# A minibinder against bacterial 8-oxo-dGTP diphosphatase

The starting design is a helical minibinder of 64 residues that lies across several strands of bacterial 8-oxo-dGTP diphosphatase and their neighbouring loops.

Target sequence: MPPLIVTAAIIEEQGRFLVTRRPDDCRHAGLWEFPGGKLEDGEAPEQALIRELREELDLDIEVAGIVDVLHHRYDWGAILLLAYRARILGGRIRHLGVAEHRWVRPDEMLALPFLPADAPLVRKLAGT

Starting design: MTEKEYEKEKAILLKEIAELKKKNPEEPEISPLKKVVKAAPYSSSPPEEFLKAIKKFIKDFKAQ

In silico complex, binder last:
């Protein structure tokens, strides 16, 4: 499988972060993640993130600064994860490509079963 | 930072990534890193933060 470039949005409102649970019919079903997705050909990472938030959640976002660049190896392949701070400009959350969403405090994030690739971001945001 | 400074720093990083690719041809993360950096425009999203994040990634990779 080709190496993947994956984006993630870190959206915080009133001390809580937006997280989503993966659909039941996909790889890593039921695990939590920060919303985002793979780059398509010719996309810059910020463009991909804006597109993915519309597709998955029906949200319009503004992408701000990058938070981290992380590498993760799964048995099926490697990913380069690009995490950006983002802000909701408009829209109301709809579950178009996710099973569930939550707005969680950092301590609550530590208790959720996140994708392994996202775990370093969870620890960073929770201050551990 | 100015756009000129950003493009200069970006060019330096791309050269460094190319050397890492030569020295580590089997490492899967280097090729996607080059693609990400090459495609990253100056635009008003935060050039200093982007460069800093890439420099940190390269530093951590070398330390392994």
């Amino acid at each position: 499988m080709p190496p993947l470039i994956v984006t993630a949005a870190i959206i915080e409102e009133q001390g809580r972060f937006l997280v989503t649970r993966r659909p039941d019919d996909c790889r890593h079903a039921g695990l939590w993640e920060f919303p985002g997705g793979k780059l398509e050909d010719g996309e810059a990472p910020e463009q991909a993130l804006i597109r993915e938030l519309r597709e998955e959640l029906d949200l319009d976002i503004e992408v701000a600064g990058i938070v981290d660049v992380l590498h993760h190896r799964y048995d099926w392949g490697a990913i380069l994860l690009l995490a950006y701070r983002a802000r909701i400009l408009g829209g109301r959350i709809r579950h178009l490509g996710v099973a569930e969403h939550r707005w969680v405090r950092p301590d609550e994030m530590l208790a959720l079963p996140f994708l392994p690739a996202d775990a370093p971001l969870v620890r960073k945001l929770a201050g551990t | 930072m100015t756009e000129k400074e950003y493009e200069k720093e970006k060019a330096i990083l791309l050269k460094e990534i190319a050397e890492l690719k030569k020295k580590n041809p089997e490492e899967p993360e280097i090729s996607p890193l080059k693609k990400v950096v090459k495609a990253a425009p100056y635009s008003s999203s935060p050039p200093e933060e982007f460069l800093k994040a890439i420099k940190k990634f390269i530093k951590d990779f070398k330390a392994q």

The binder's helix 2 sets P32, L33, K35 and V36 against a nonpolar patch formed by target P3, I5, L80 and L82. From helix 3, F57 rests on target V69, H71 and L80. Binder E27 and E29 form salt bridges with target R73, and binder E49 pairs with target R85.

Every verdict on binding comes from a prediction, and the structures too are computed rather than measured. Each design makes one replacement in the parent, meaning the best design so far.

## Helices 2 and 3 against the target strands

E49R reverses the charge of the helix 3 glutamate that pairs with target R85. Introduced into this binder, it is a predicted setback for binding. The model cannot place the variant with confidence, so its contacts are unknown. Repulsion between the two arginines is a plausible cause.

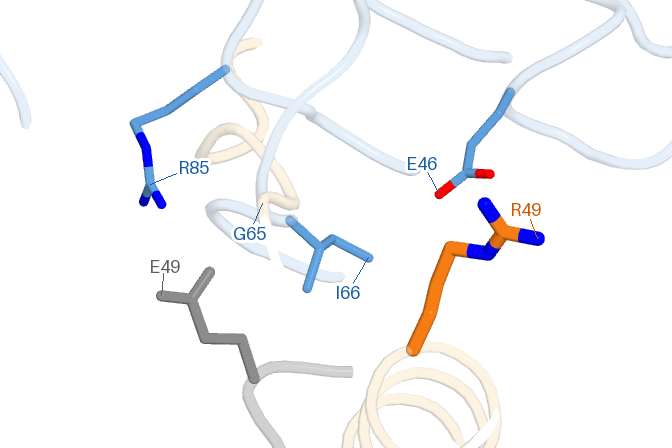
E49R laid onto the parent's pose, with the old side chain in gray, the new one in orange and target E46, G65, I66 and R85 in blue. Dashes in these pictures mark polar contacts in a single prediction; the discussion ignores those that don't recur across predictions.

F57M puts a flexible side chain in place of the helix 3 ring that lies on target V69, H71 and L80. Incorporating it is expected to reduce affinity. No reliable pose emerges. Methionine is still nonpolar, which suggests that this surface also needs the breadth and rigidity of the ring.

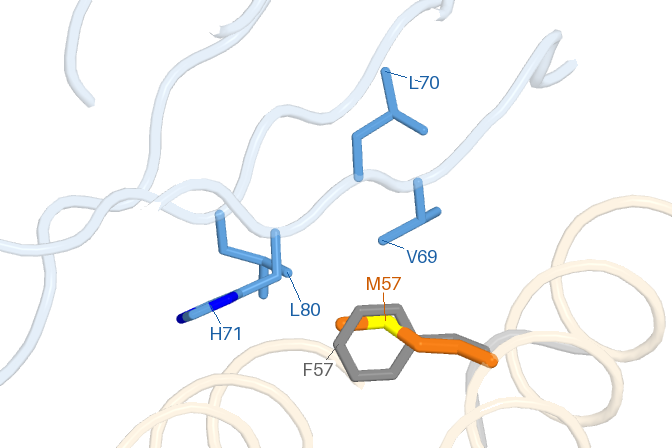
F57M beside target V69, L70, H71 and L80.

V36K places a positive charge on helix 2, where valine touches target I5 and L82. In the prediction, this mutant looks like a step backward. Its placement is uncertain, but a lysine held against these hydrocarbon side chains would probably lose water without gaining a partner.

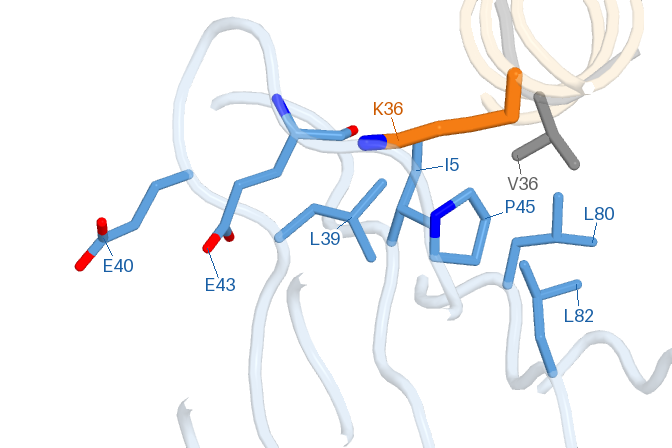
V36K laid onto the parent's pose, near target I5, L39, L80 and L82.

E49I exchanges the binder's partner for target R85 for a branched, nonpolar residue. The variant's affinity is estimated to be close to that of the parent, and the starting design stays. I49 makes no lasting contact with the target, and the binder adopts a different pose. That arrangement may offset the missing salt bridge, so the tie does not show that the bridge is dispensable in the original pose.

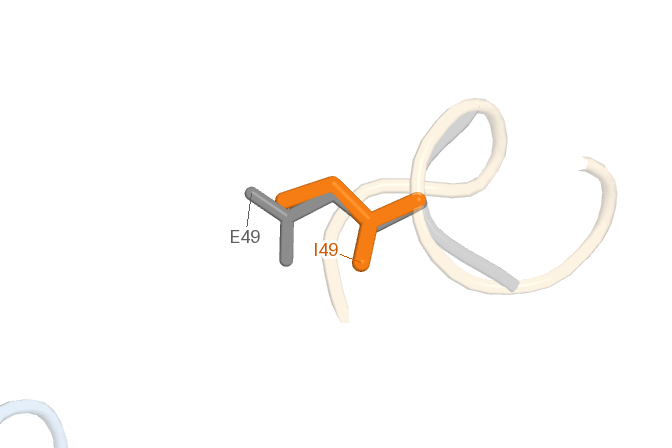
E49I, with the parent laid onto the new pose and no target residue near enough to draw.

## The loop before helix 3 and the length of helix 2

P46K replaces a loop proline that rests on target G65. With it in place, the target is predicted to be engaged better than by the parent, and K46 is carried forward. The lysine still meets G65, and binder F50 now settles on target I66. A more flexible loop may let helix 3 seat better, outweighing the nearby like charge of target R85.

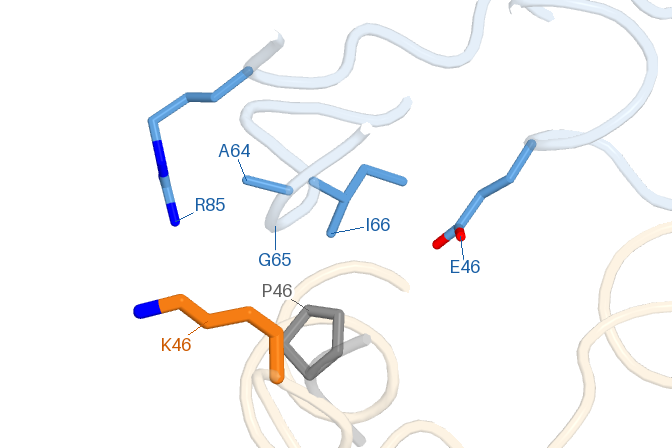
P46K with target E46, A64, G65, I66 and R85.

V36E brings a negative charge to the helix 2 position that touches target I5 and L82. In this binder, it is a large setback for computed binding. The model finds no dependable placement. With both charges faring poorly, the likely problem is burying any charge on this nonpolar patch.

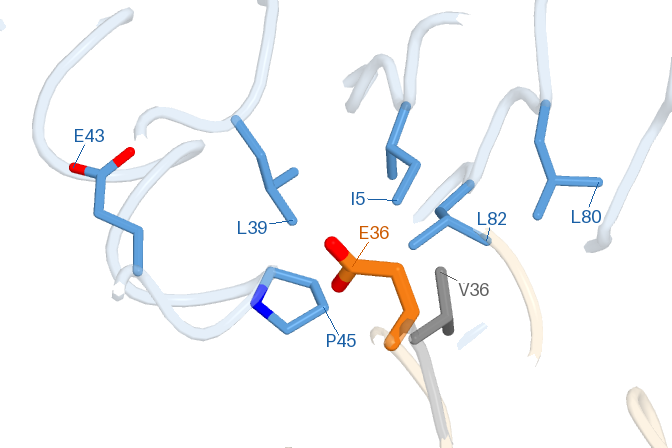
V36E laid onto the parent's pose, near target I5, E43, L80 and L82.

S31W puts a large aromatic group on helix 2, where serine has no regular contact with the target. Incorporating it is predicted to boost affinity, and this design becomes the parent. W31 lies against target P2. Aromatic rings stack well on proline, so the gain may come from extending the interface toward the target's N-terminus.

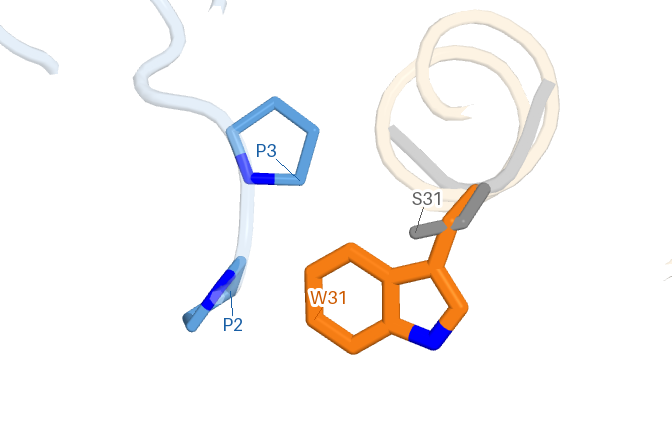
S31W beside target P2 and P3.

## The face of helix 3

F57V shrinks the binder ring that, in this parent, covers target V69, L70, H71 and L80. Frankly, the modelled mutant looks like a long step backward. The binder takes a different pose, with V57 against target P3. Valine is probably too short to span the original patch and hold helix 3 there.

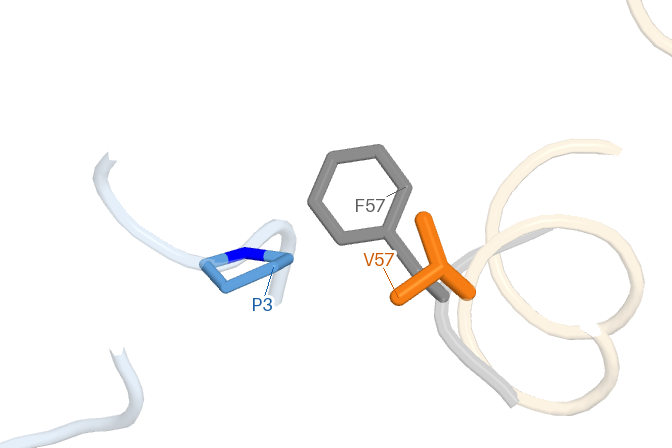
F57V near target P3, with the parent laid onto the new pose.

E49Y puts a neutral ring in place of the glutamate bridging to target R85. This variant's affinity is estimated to be far lower than the parent's. Y49 only grazes target G65 and I66. It seems to give up the salt bridge for little in return, without the alternative pose that may have compensated for isoleucine in an earlier parent.

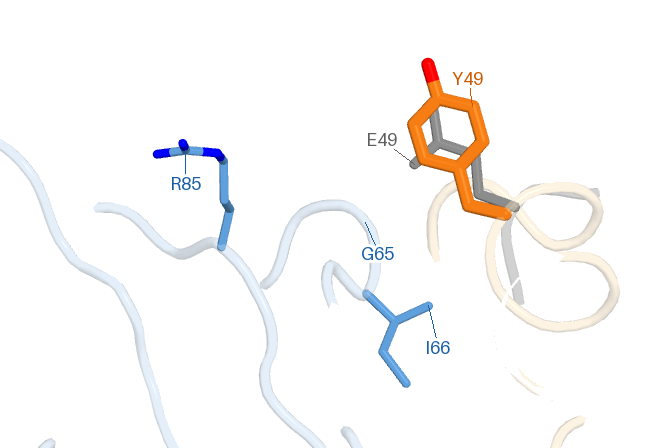
E49Y with target G65, I66 and R85.

F57G removes the side chain that covers target V69, L70, H71 and L80. With glycine in place, the target is predicted to be engaged far worse than by the parent. No trustworthy pose results. As with methionine and valine, loss of the ring is the likely cause, and glycine may also loosen the helix.

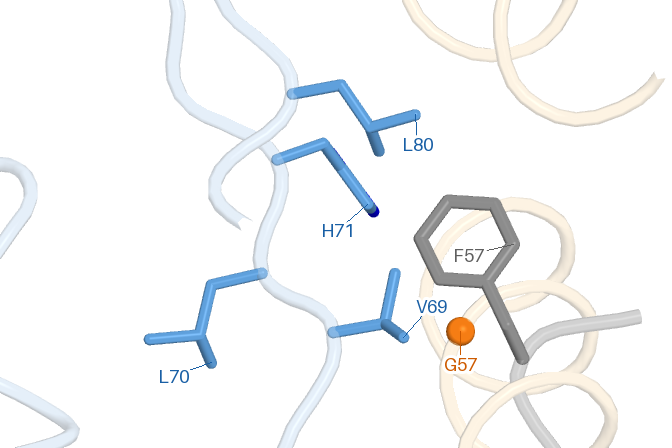
F57G beside target V69, L70, H71 and L80.

## The start of helix 2 and its flanking loops

P28F enlarges the binder loop residue just before helix 2, where proline touches target R73 and A78. Introduced here, it is a setback for predicted binding. F28 lies on target P3 instead. Elsewhere, binder S45 loses its hydrogen bond to target E46, and binder A53 leaves target I66. The bulkier residue may nudge the binder enough to disturb distant contacts.

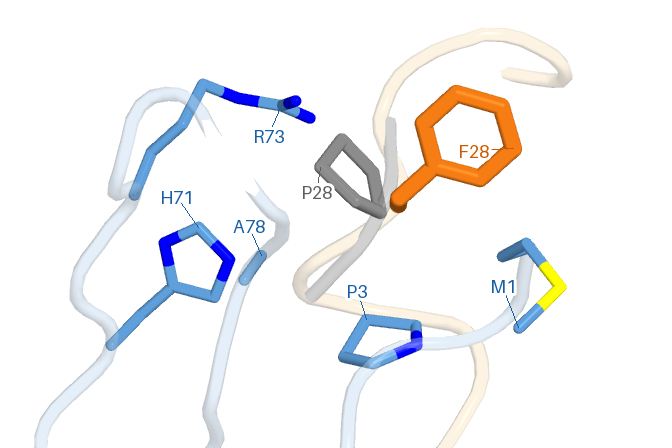
P28F with target M1, P3, H71, R73 and A78.

E29I replaces a helix 2 glutamate that leans on target H71 and forms a salt bridge with target R73. Incorporating it is expected to boost affinity greatly, and I29 joins W31 and K46 in the parent. The isoleucine keeps H71 and also reaches target I79 and L80. Binder P28 gains target P3 and binder K46 regains target G65, while binder A53 loses target I66. Nonpolar packing seems worth more here than the salt bridge, perhaps because binder E27 still pairs with R73.

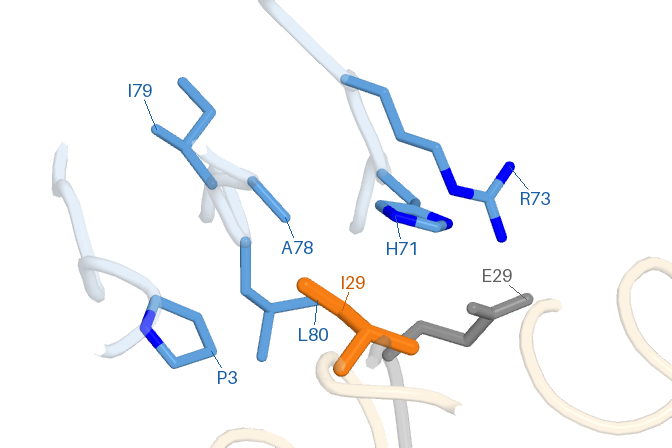
E29I among target P3, H71, R73, A78, I79 and L80.

P41V changes a proline in the binder loop after helix 2, which only brushes target A44. As modelled, this mutant looks like a major step backward. V41 has no persistent target contact. Binder I29 loses target I79, binder L33 loses target L80, and binder S45 loses its backbone hydrogen bond to target E46. The proline probably matters by shaping the loop and so positioning the segments on either side.

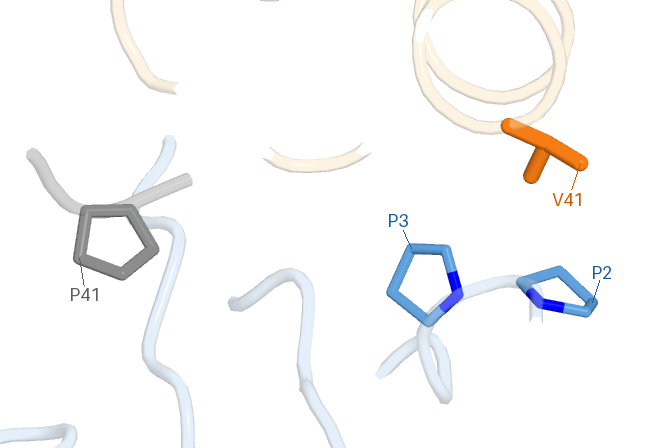
P41V with target P2 and P3, the parent laid onto the new pose.

## Nonpolar contacts along both helices

P32Y puts a large ring on helix 2, where proline nestles against target P3, I5 and L80. The variant's affinity is estimated to be lower than the parent's. Y32 keeps those partners, adds target L4, A78 and I79, and hydrogen bonds to the A78 backbone. However, binder P28, I29 and L33 lose their contacts with target P3, I79 and L80, respectively. The tyrosine appears to make its contacts at its neighbours' expense.

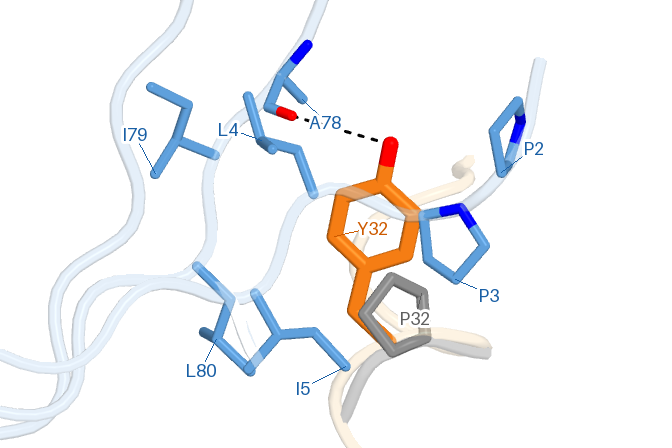
P32Y with target P2, P3, L4, I5, A78, I79 and L80.

P32I sets a branched aliphatic residue at the same position, over target P3, I5 and L80. With it in place, computed engagement of the target is far worse than the parent's. I32 touches the same residues, and binder I29 trades target I79 for P3. The salt bridge from binder K35 to target D41 disappears, as does a hydrogen bond from binder S45 to target E46. Together with the tyrosine result, this suggests that proline's compact shape lets the surrounding residues seat properly.

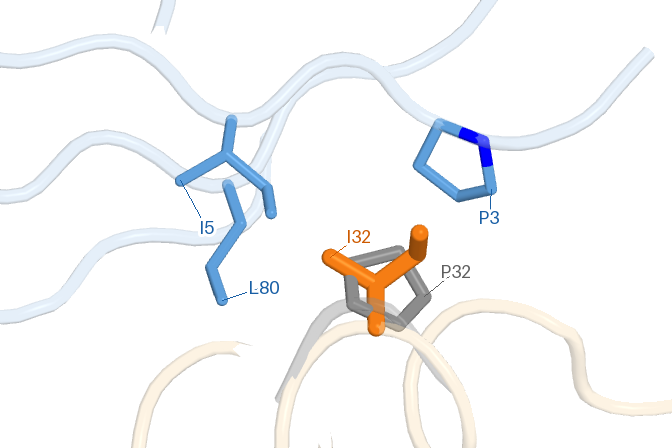
P32I against target P3, I5 and L80.

F50Y adds a hydroxyl to the helix 3 ring that rests on target I66. Introduced into this binder, it is a severe setback for predicted binding. The pose shifts, with Y50 hydrogen bonding to the backbone of target V67 and lying on target D68 and V69. Binder P32 loses target L80, and binder K35 loses both target I5 and its salt bridge to D41. Satisfying the hydroxyl may pull helix 2 out of position.

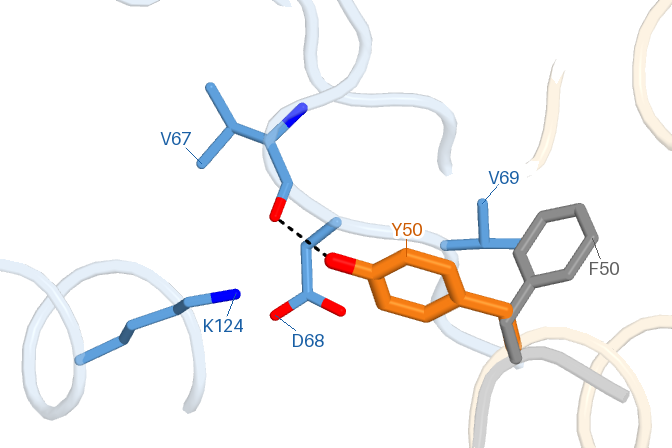
F50Y near target V67, D68, V69 and K124, with the parent laid onto the new pose.

## The whole interface

The best design overall carries E29I, S31W and P46K. Its predicted binding is far better than that of the starting design, and its interface is modelled with confidence.

Final design: MTEKEYEKEKAILLKEIAELKKKNPEEPIIWPLKKVVKAAPYSSSKPEEFLKAIKKFIKDFKAQ

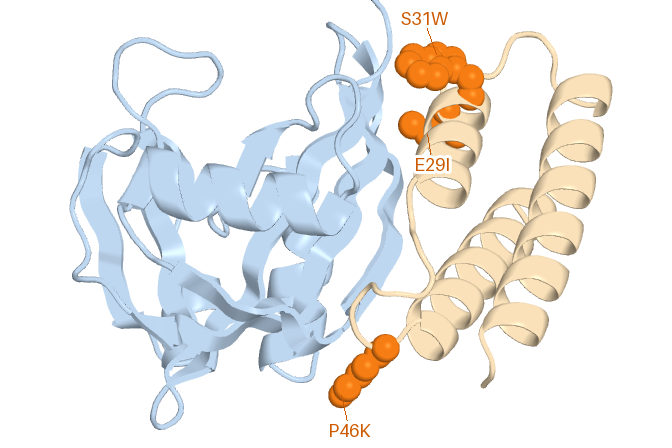
The final complex, with the target in pale blue, the binder in pale orange and the side chains from E29I, S31W and P46K as orange spheres.

The predictions favor a binder that covers the target's strands with closely fitting nonpolar side chains. On helix 2, I29, P32, L33 and V36 all meet target L80 and together reach P3, I5, H71, I79 and L82. Among the residues compared, position 29 does best with isoleucine, 32 with compact proline and 36 with uncharged valine. On helix 3, phenylalanine is favored at 50, against target I66, and at 57, across target V69, L70, H71 and L80.

Polar contacts border this core: binder E27 pairs with target R73, binder K35 pairs with target D41, and binder S45 hydrogen bonds to target E46 and the G65 backbone. In the binder's loop, the predictions favor proline at 41 but lysine at 46, where it rests on target A64 and G65. They also support tryptophan at binder position 31 and keeping glutamate at 49, although neither is among the final model's steady contacts.

The changes to avoid, by these predictions, are a charge at binder position 36, loss of the ring at 57, a hydroxyl on the ring at 50, arginine or tyrosine at 49, and bulkier residues in place of the prolines at 28, 32 and 41. A side chain that gains contacts of its own can still lower predicted affinity if the rest of the interface loosens around it.